# Changing a minibinder against Ammonifex hydrogenase maturation protease

The target is the hydrogenase maturation protease from Ammonifex.

Target sequence: MKLVEAIGKKFRAKKNVLVIGVGNAYRSDDAVGLVAARRIAEKGLTDVEVVNQTGDGAALIELWQDAGTVILVDIVQADAQPGSIHRFEAGVRPVPEEYFHYSTHLFGVAEAVELARALKKLPPRLIVYGVKGKDLSPGTNLSPEVEAAVPEVVDRALQDIHAAGATGELH

Starting binder: DDFSDEEIEERAREVFAVIMRMGNKGRARSMARALTRMLSREMLEKLLRRFEAAPDGDQIIIRILRAALQ

Co-folded model of the target and the binder:
Amino acid sequence: MKLVEAIGKKFRAKKNVLVIGVGNAYRSDDAVGLVAARRIAEKGLTDVEVVNQTGDGAALIELWQDAGTVILVDIVQADAQPGSIHRFEAGVRPVPEEYFHYSTHLFGVAEAVELARALKKLPPRLIVYGVKGKDLSPGTNLSPEVEAAVPEVVDRALQDIHAAGATGELH
Amino acid sequence: DDFSDEEIEERAREVFAVIMRMGNKGRARSMARALTRMLSREMLEKLLRRFEAAPDGDQIIIRILRAALQ
Repeated sequence: MKLVEAIGKKFRAKKNVLVIGVGNAYRSDDAVGLVAARRIAEKGLTDVEVVNQTGDGAALIELWQDAGTVILVDIVQADAQPGSIHRFEAGVRPVPEEYFHYSTHLFGVAEAVELARALKKLPPRLIVYGVKGKDLSPGTNLSPEVEAAVPEVVDRALQDIHAAGATGELH
Repeated sequence: DDFSDEEIEERAREVFAVIMRMGNKGRARSMARALTRMLSREMLEKLLRRFEAAPDGDQIIIRILRAALQ
């Protein structure tokens, strides 16, 4: 018990649910995951940890170790209307790689999921929300279509949090 | 530490499949970092020896594993 707690202090206390907002606050719609994660954090849920990330696959893998349920929100490239919401349950099937193309020098969300699956290091539950962006130019504001999607993606993420048995509903 | 030959072969197969699917040398450093987060140093060393010993061993995988062990 004491040794496990000492190791735990080195890596922060684990929460049952981890919410990861992925994005860049200065690239317009690329902030959507960060905005959604902030809205979830504002609910003050006691068994939920909320973290921001740039989408680097190695950092994601390190971050989600030992979490029970991970919910990730990110922008996606999809042949769909701006603001459309796409939900993937990573334990059930692969996340579409073509939706998450960010860099030729880093592997991202989809690759991190597949590497973790192959090595049996996925969290017991990993849910990925993708919001179809419109405007990726420099800027600090979401486009109207993407901004309008935020309440719905937050509501759907909260439903997943409640299904995981998180304690936030009795605040 | 106490990895059976079967465990090493299973991990080798899993790592090989993922790396070959991705195939991009530009991602080698990020992949090496991911492997250090998911596998112990001992398992990484055993995987490296396994791939180095293989006939026509895959140089991309060997490079990634060596980077992970730096």

Every structure and outcome here is a computed prediction, with no binding measurements behind it.

## Trial 1: Ala34Ile

Q: Binder Ala34, in helix 2, rests against target Ala58 and Phe107. What does isoleucine do here?

A: Predicted affinity is lower, and the starting design remains the incumbent. No reliable binding pose emerges, perhaps because a branched side chain needs more room than this spot offers.

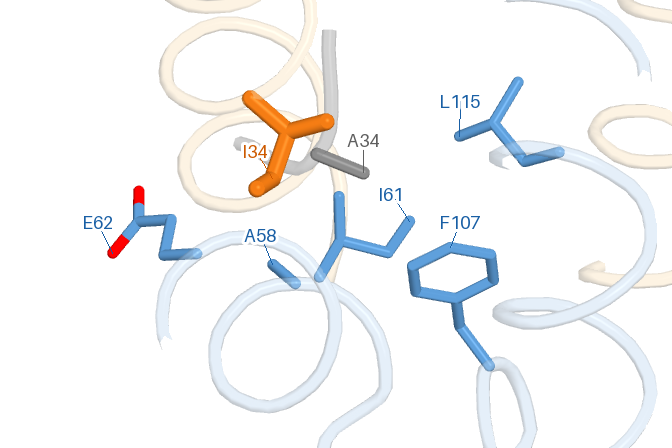
Ala34Ile, with the old side chain gray, the new one orange, and target residues including Ala58 and Phe107 blue. In every panel, a dashed line is a polar contact in that particular model; the text follows the consensus of the predictions, so the two can differ.

## Trial 2: Arg37Lys

Q: In helix 2, binder Arg37 packs against target Glu62, forms a salt bridge with it, and makes a backbone hydrogen bond to target Gln65. How does lysine compare?

A: It gives a predicted gain and is carried forward. Lysine retains the positive charge and both Glu62 interactions. The Gln65 bond disappears, as does binder Leu35's contact with target Leu115, so the contacts do not explain the gain.

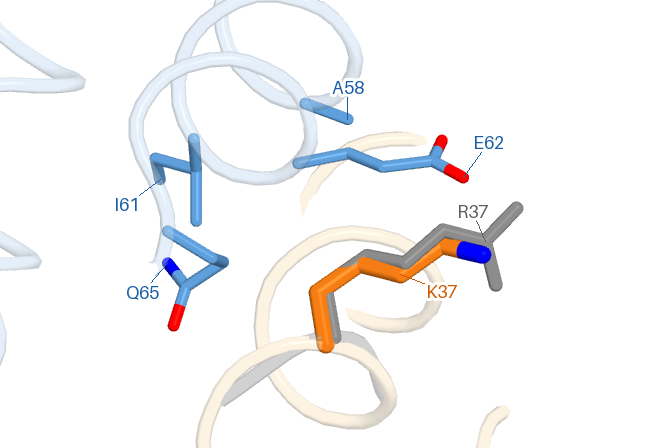
Arg37Lys beside target Glu62 and Gln65.

## Trial 3: Glu14Tyr/Met38Asp

Q: Binder Glu14, in helix 1, touches target Ala118 and pairs with Lys120. Binder Met38, in helix 2, lies among target Ile61, Leu115, Ala116, Leu119 and Lys121. What if they become tyrosine and aspartate?

A: The result is a large predicted loss, with no dependable pose. A charge in that mostly nonpolar patch is a plausible cause, but neither change is tested alone.

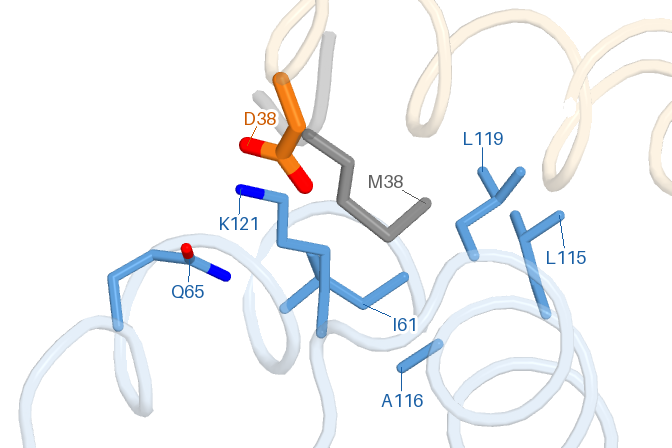
Met38Asp laid onto the earlier pose, near target Ile61, Leu115 and Leu119.

## Trial 4: Arg27Asn

Q: Binder Arg27, in helix 2, contacts target Phe107 and forms a salt bridge with Glu111. What happens with a short, neutral asparagine?

A: Predicted affinity is essentially unchanged, and the incumbent stays. Asn27 touches target Leu106 while binder Leu35 regains target Leu115, which may offset the lost salt bridge.

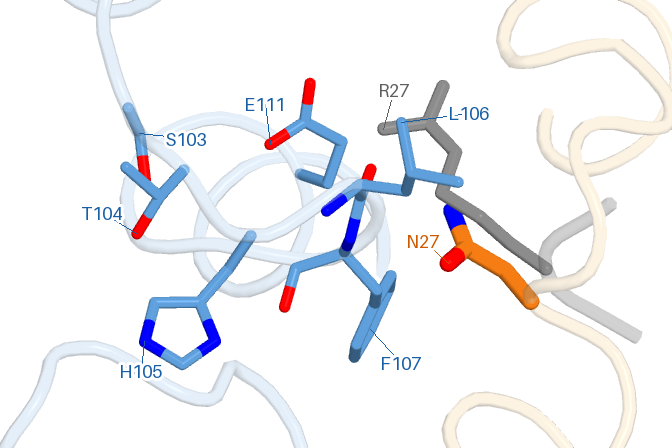
Arg27Asn with target Leu106, Phe107 and Glu111.

## Trial 5: Val18Glu

Q: Binder Val18, in helix 1, sits against target Leu115 and Ala118. How does glutamate fare?

A: Predicted affinity is higher, making this the incumbent. Glu18 has no lasting target contact, and the binder shifts. Its Phe3 now meets target Lys120 and its Leu35 meets target Leu119. Binder Glu10 and Glu14 lose their salt bridges to Lys120, and Glu14 leaves Ala118. The benefit may come from this repositioning.

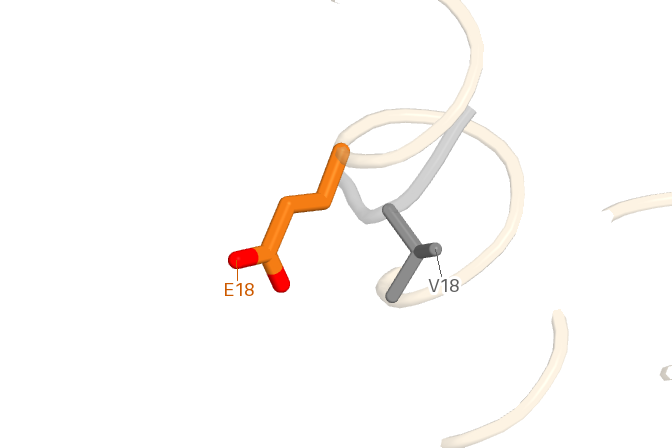
Val18Glu, with the old binder laid onto the new pose and no target residue close enough to draw.

## Trial 6: Ala12Ile/Arg27Gln

Q: Binder Ala12, in helix 1, grazes target Leu119. Binder Arg27 now forms salt bridges with target Glu97 and Glu111 and a hydrogen bond to the Leu106 backbone. What do isoleucine and glutamine bring?

A: They bring a large predicted loss, and the binder cannot be placed reliably. Crowding at 12 or lost charge pairing at 27 could be responsible, though neutral Asn27 is tolerated in the earlier pose.

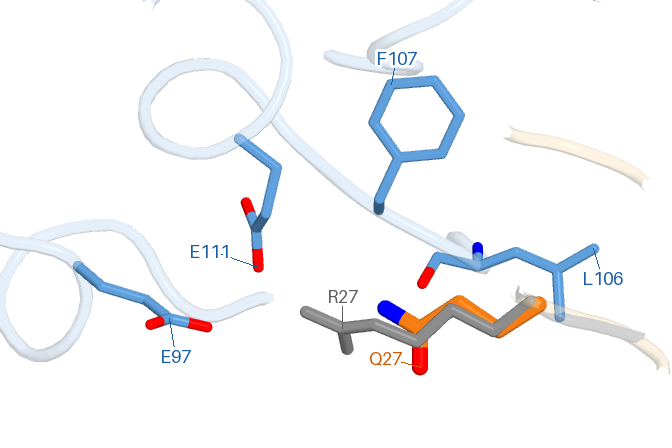
Arg27Gln laid onto the earlier pose, near target Glu97, Leu106 and Glu111.

## Trial 7: Thr36Val

Q: Binder Thr36, in helix 2, makes no persistent contact with the target. Does a similarly sized valine matter?

A: Predicted affinity is much lower, and the pose becomes uncertain. Contacts do not explain this; losing the hydroxyl might affect the binder's own structure.

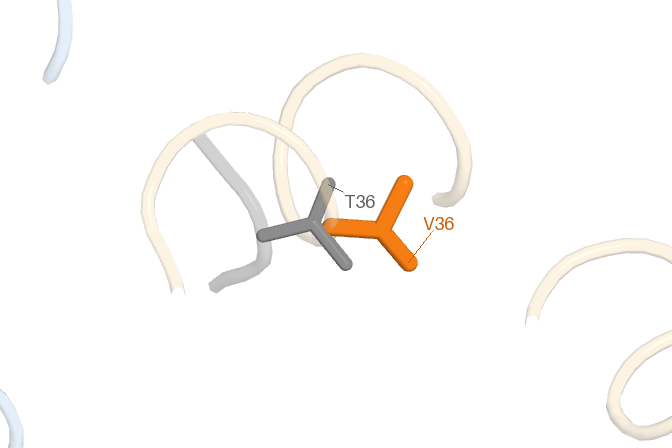
Thr36Val, with no target residue near enough to show.

## Trial 8: Met38Ile

Q: Binder Met38 nestles among target Ile61, Leu115, Ala116, Leu119 and Lys121. How does another nonpolar residue, isoleucine, perform?

A: A large predicted loss follows, without a trustworthy pose. Hydrophobicity alone seems insufficient: the site may need methionine's reach and flexibility, which aspartate also lacks.

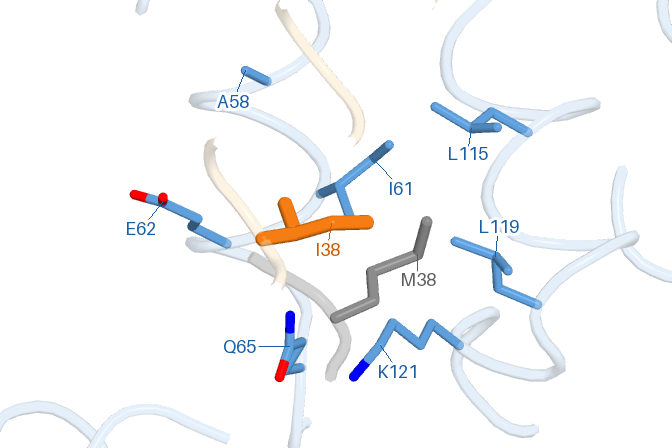
Met38Ile among target Ile61, Leu115, Leu119 and Lys121.

## Trial 9: Ser30Phe

Q: Binder Ser30, in helix 2, lies against the target loop at Leu106 and Phe107. What is the effect of phenylalanine?

A: Predicted affinity is far lower. No clear binding arrangement remains, suggesting that the ring is too bulky despite its nonpolar neighbours.

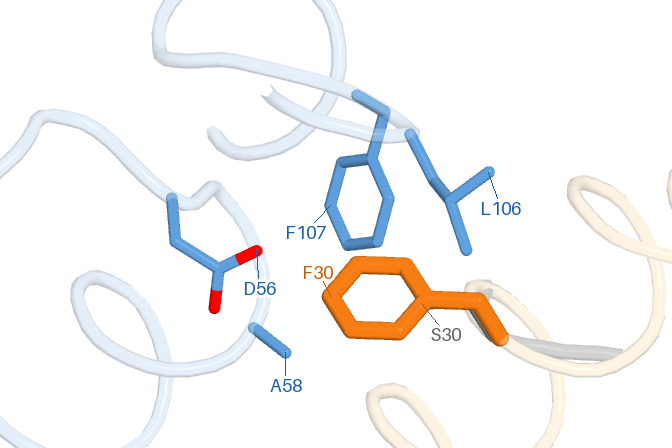
Ser30Phe laid onto the earlier pose, beside target Leu106 and Phe107.

## Trial 10: Ile19Glu

Q: Binder Ile19, in helix 1, touches target Leu115. What comes of glutamate at this position?

A: The change causes a large predicted loss and leaves the pose unresolved. It probably puts a charge where nonpolar packing shuts out water.

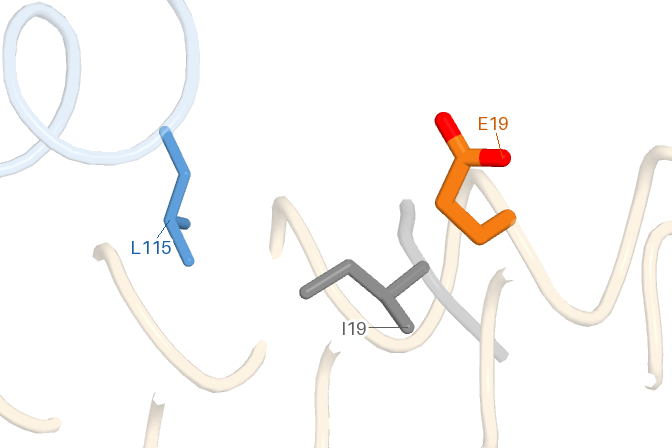
Ile19Glu next to target Leu115.

## Trial 11: Glu18Ile/Ala68Lys

Q: Neither binder Glu18, in helix 1, nor Ala68, in helix 4, consistently touches the target. What if they become isoleucine and lysine?

A: A large predicted gain makes this the incumbent. The pose shifts, and Ile18 packs against target Glu114, while Lys68 finds no steady target partner. Binder Val15 gains target Leu115 and Leu119, and binder Met22 gains target Glu111. Binder Ser30, Ala34 and Leu35 lose packing with target Phe107, Ala58 and Leu119, respectively.

Better seating of helix 1 is a plausible reason, but the two changes are not separated. Since glutamate outperforms valine at 18, nonpolar character alone is an incomplete explanation.

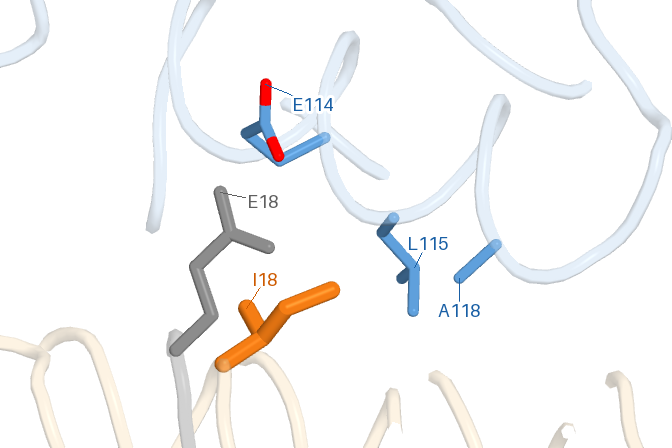
Glu18Ile near target Glu114, Leu115 and Ala118, with the old binder laid onto the new pose.

## Trial 12: Met31Asn

Q: Binder Met31, in helix 2, spans target Phe107, Glu111 and Leu115. How does asparagine compare?

A: Predicted affinity is much lower. Asn31 only brushes target Asp56 and Phe107, and the binder moves. Its Met38 gains target Ala58, but its Val15, Ile18 and Met22 lose target Leu119, Glu114 and Glu111, respectively. Methionine's long nonpolar chain probably anchors the pose.

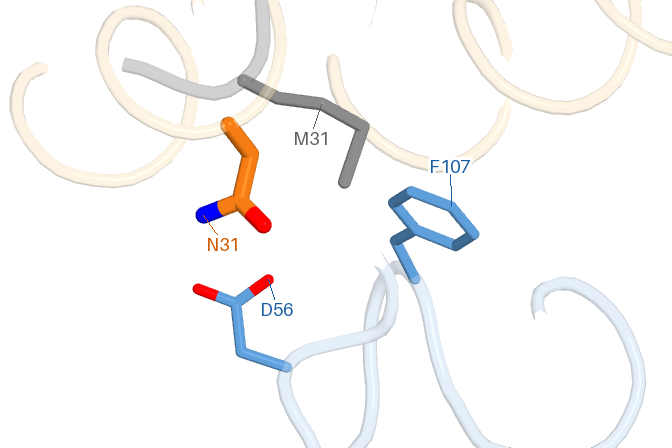
Met31Asn near target Asp56 and Phe107, with the old binder laid onto the new pose.

## Trial 13: Glu14Asn/Ser30Gly

Q: Binder Glu14 now forms a salt bridge with target Arg117. Binder Ser30 touches target Leu106 and hydrogen-bonds to the backbone of His105 and Phe107. What follows from asparagine at 14 and glycine at 30?

A: The pair gives a predicted loss. Asn14 only skims target Ala118, Gly30 scarcely reaches His105 and Phe107, and binder Met38 loses target Lys121. The missing polar interactions at either position could contribute, as could glycine's tendency to loosen helices.

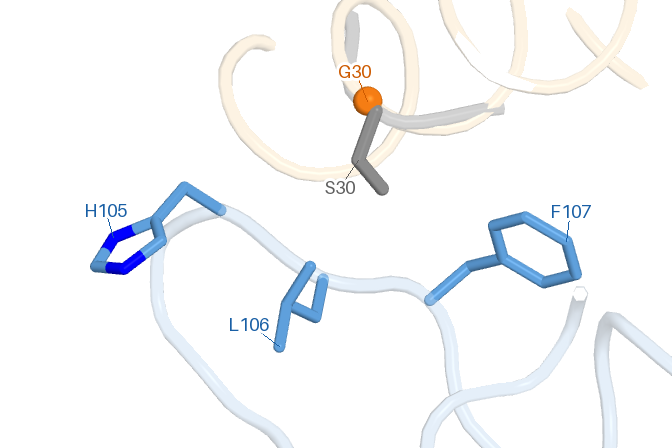
Ser30Gly beside target His105, Leu106 and Phe107.

## Trial 14: Met31Lys/Leu39Ile

Q: Binder Met31 contacts target Phe107, Glu111 and Leu115, while binder Leu39, in a loop, meets target Leu119. How do lysine and isoleucine fare?

A: Predicted affinity is far lower, with no convincing pose. Burying a charge at 31 would fit the asparagine result, although the change at 39 may also contribute.

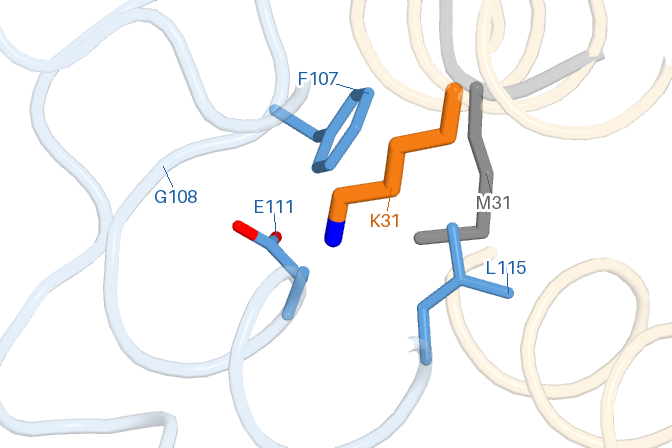
Met31Lys laid onto the earlier pose, near target Phe107, Glu111 and Leu115.

## Trial 15: Arg11Met

Q: Binder Arg11, in helix 1, lies near the likewise positive target Lys120. What does uncharged methionine do?

A: Predicted affinity stays about level, so the incumbent is kept. Met11 contacts target Leu119 and removes the pairing of like charges. The repulsion may be weak, but the contacts do not explain why the new packing adds so little.

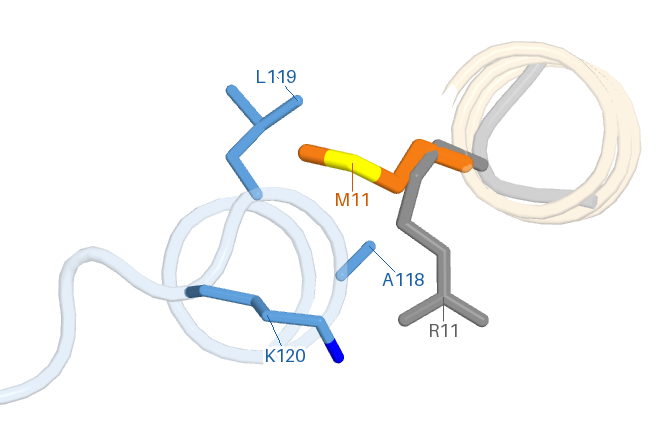
Arg11Met with target Ala118, Leu119 and Lys120.

## The resulting design: Val18Ile/Arg37Lys/Ala68Lys

The best design is that of trial 11, with a large predicted gain over the start and a confidently modelled interface.

Final binder: DDFSDEEIEERAREVFAIIMRMGNKGRARSMARALTKMLSREMLEKLLRRFEAAPDGDQIIIRILRAKLQ

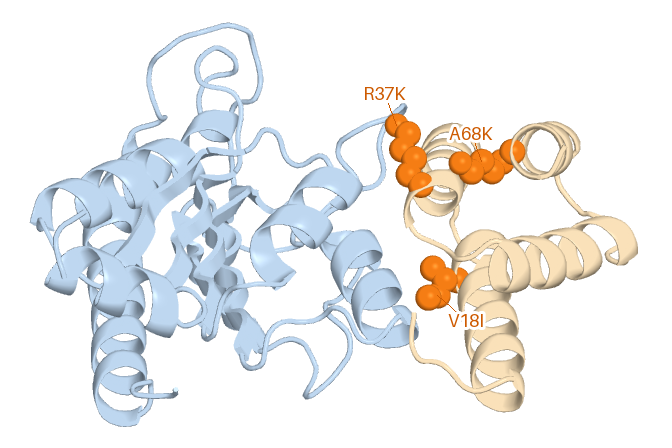
The final complex, with the target pale blue, the binder pale orange, and side chains that differ from the start as orange spheres.

## What this target wants from a binder

The predictions favor two binder helices covering the target's nonpolar Ile61, Phe107, Leu115 and Leu119. Long, flexible methionines suit binder positions 31 and 38, supported by nonpolar Val15, Ile19, Leu35 and Leu39. Beside target Phe107, small side chains are favored: alanine at 34, and serine at 30, where it can hydrogen-bond to the target backbone.

Around this patch, binder Glu14, Arg21 and Arg27 pair with target Arg117, Glu114 and Glu111, respectively, though no trial shows any one pair to be essential. The predictions also favor binder Lys37 over arginine, and Ile18 together with Lys68.

They argue against bulk at binder positions 30 and 34, polar or charged residues at 19 and 31, and shorter or branched ones at 38. They also disfavor replacing binder Thr36 with valine, even though that threonine has no lasting contact with the target.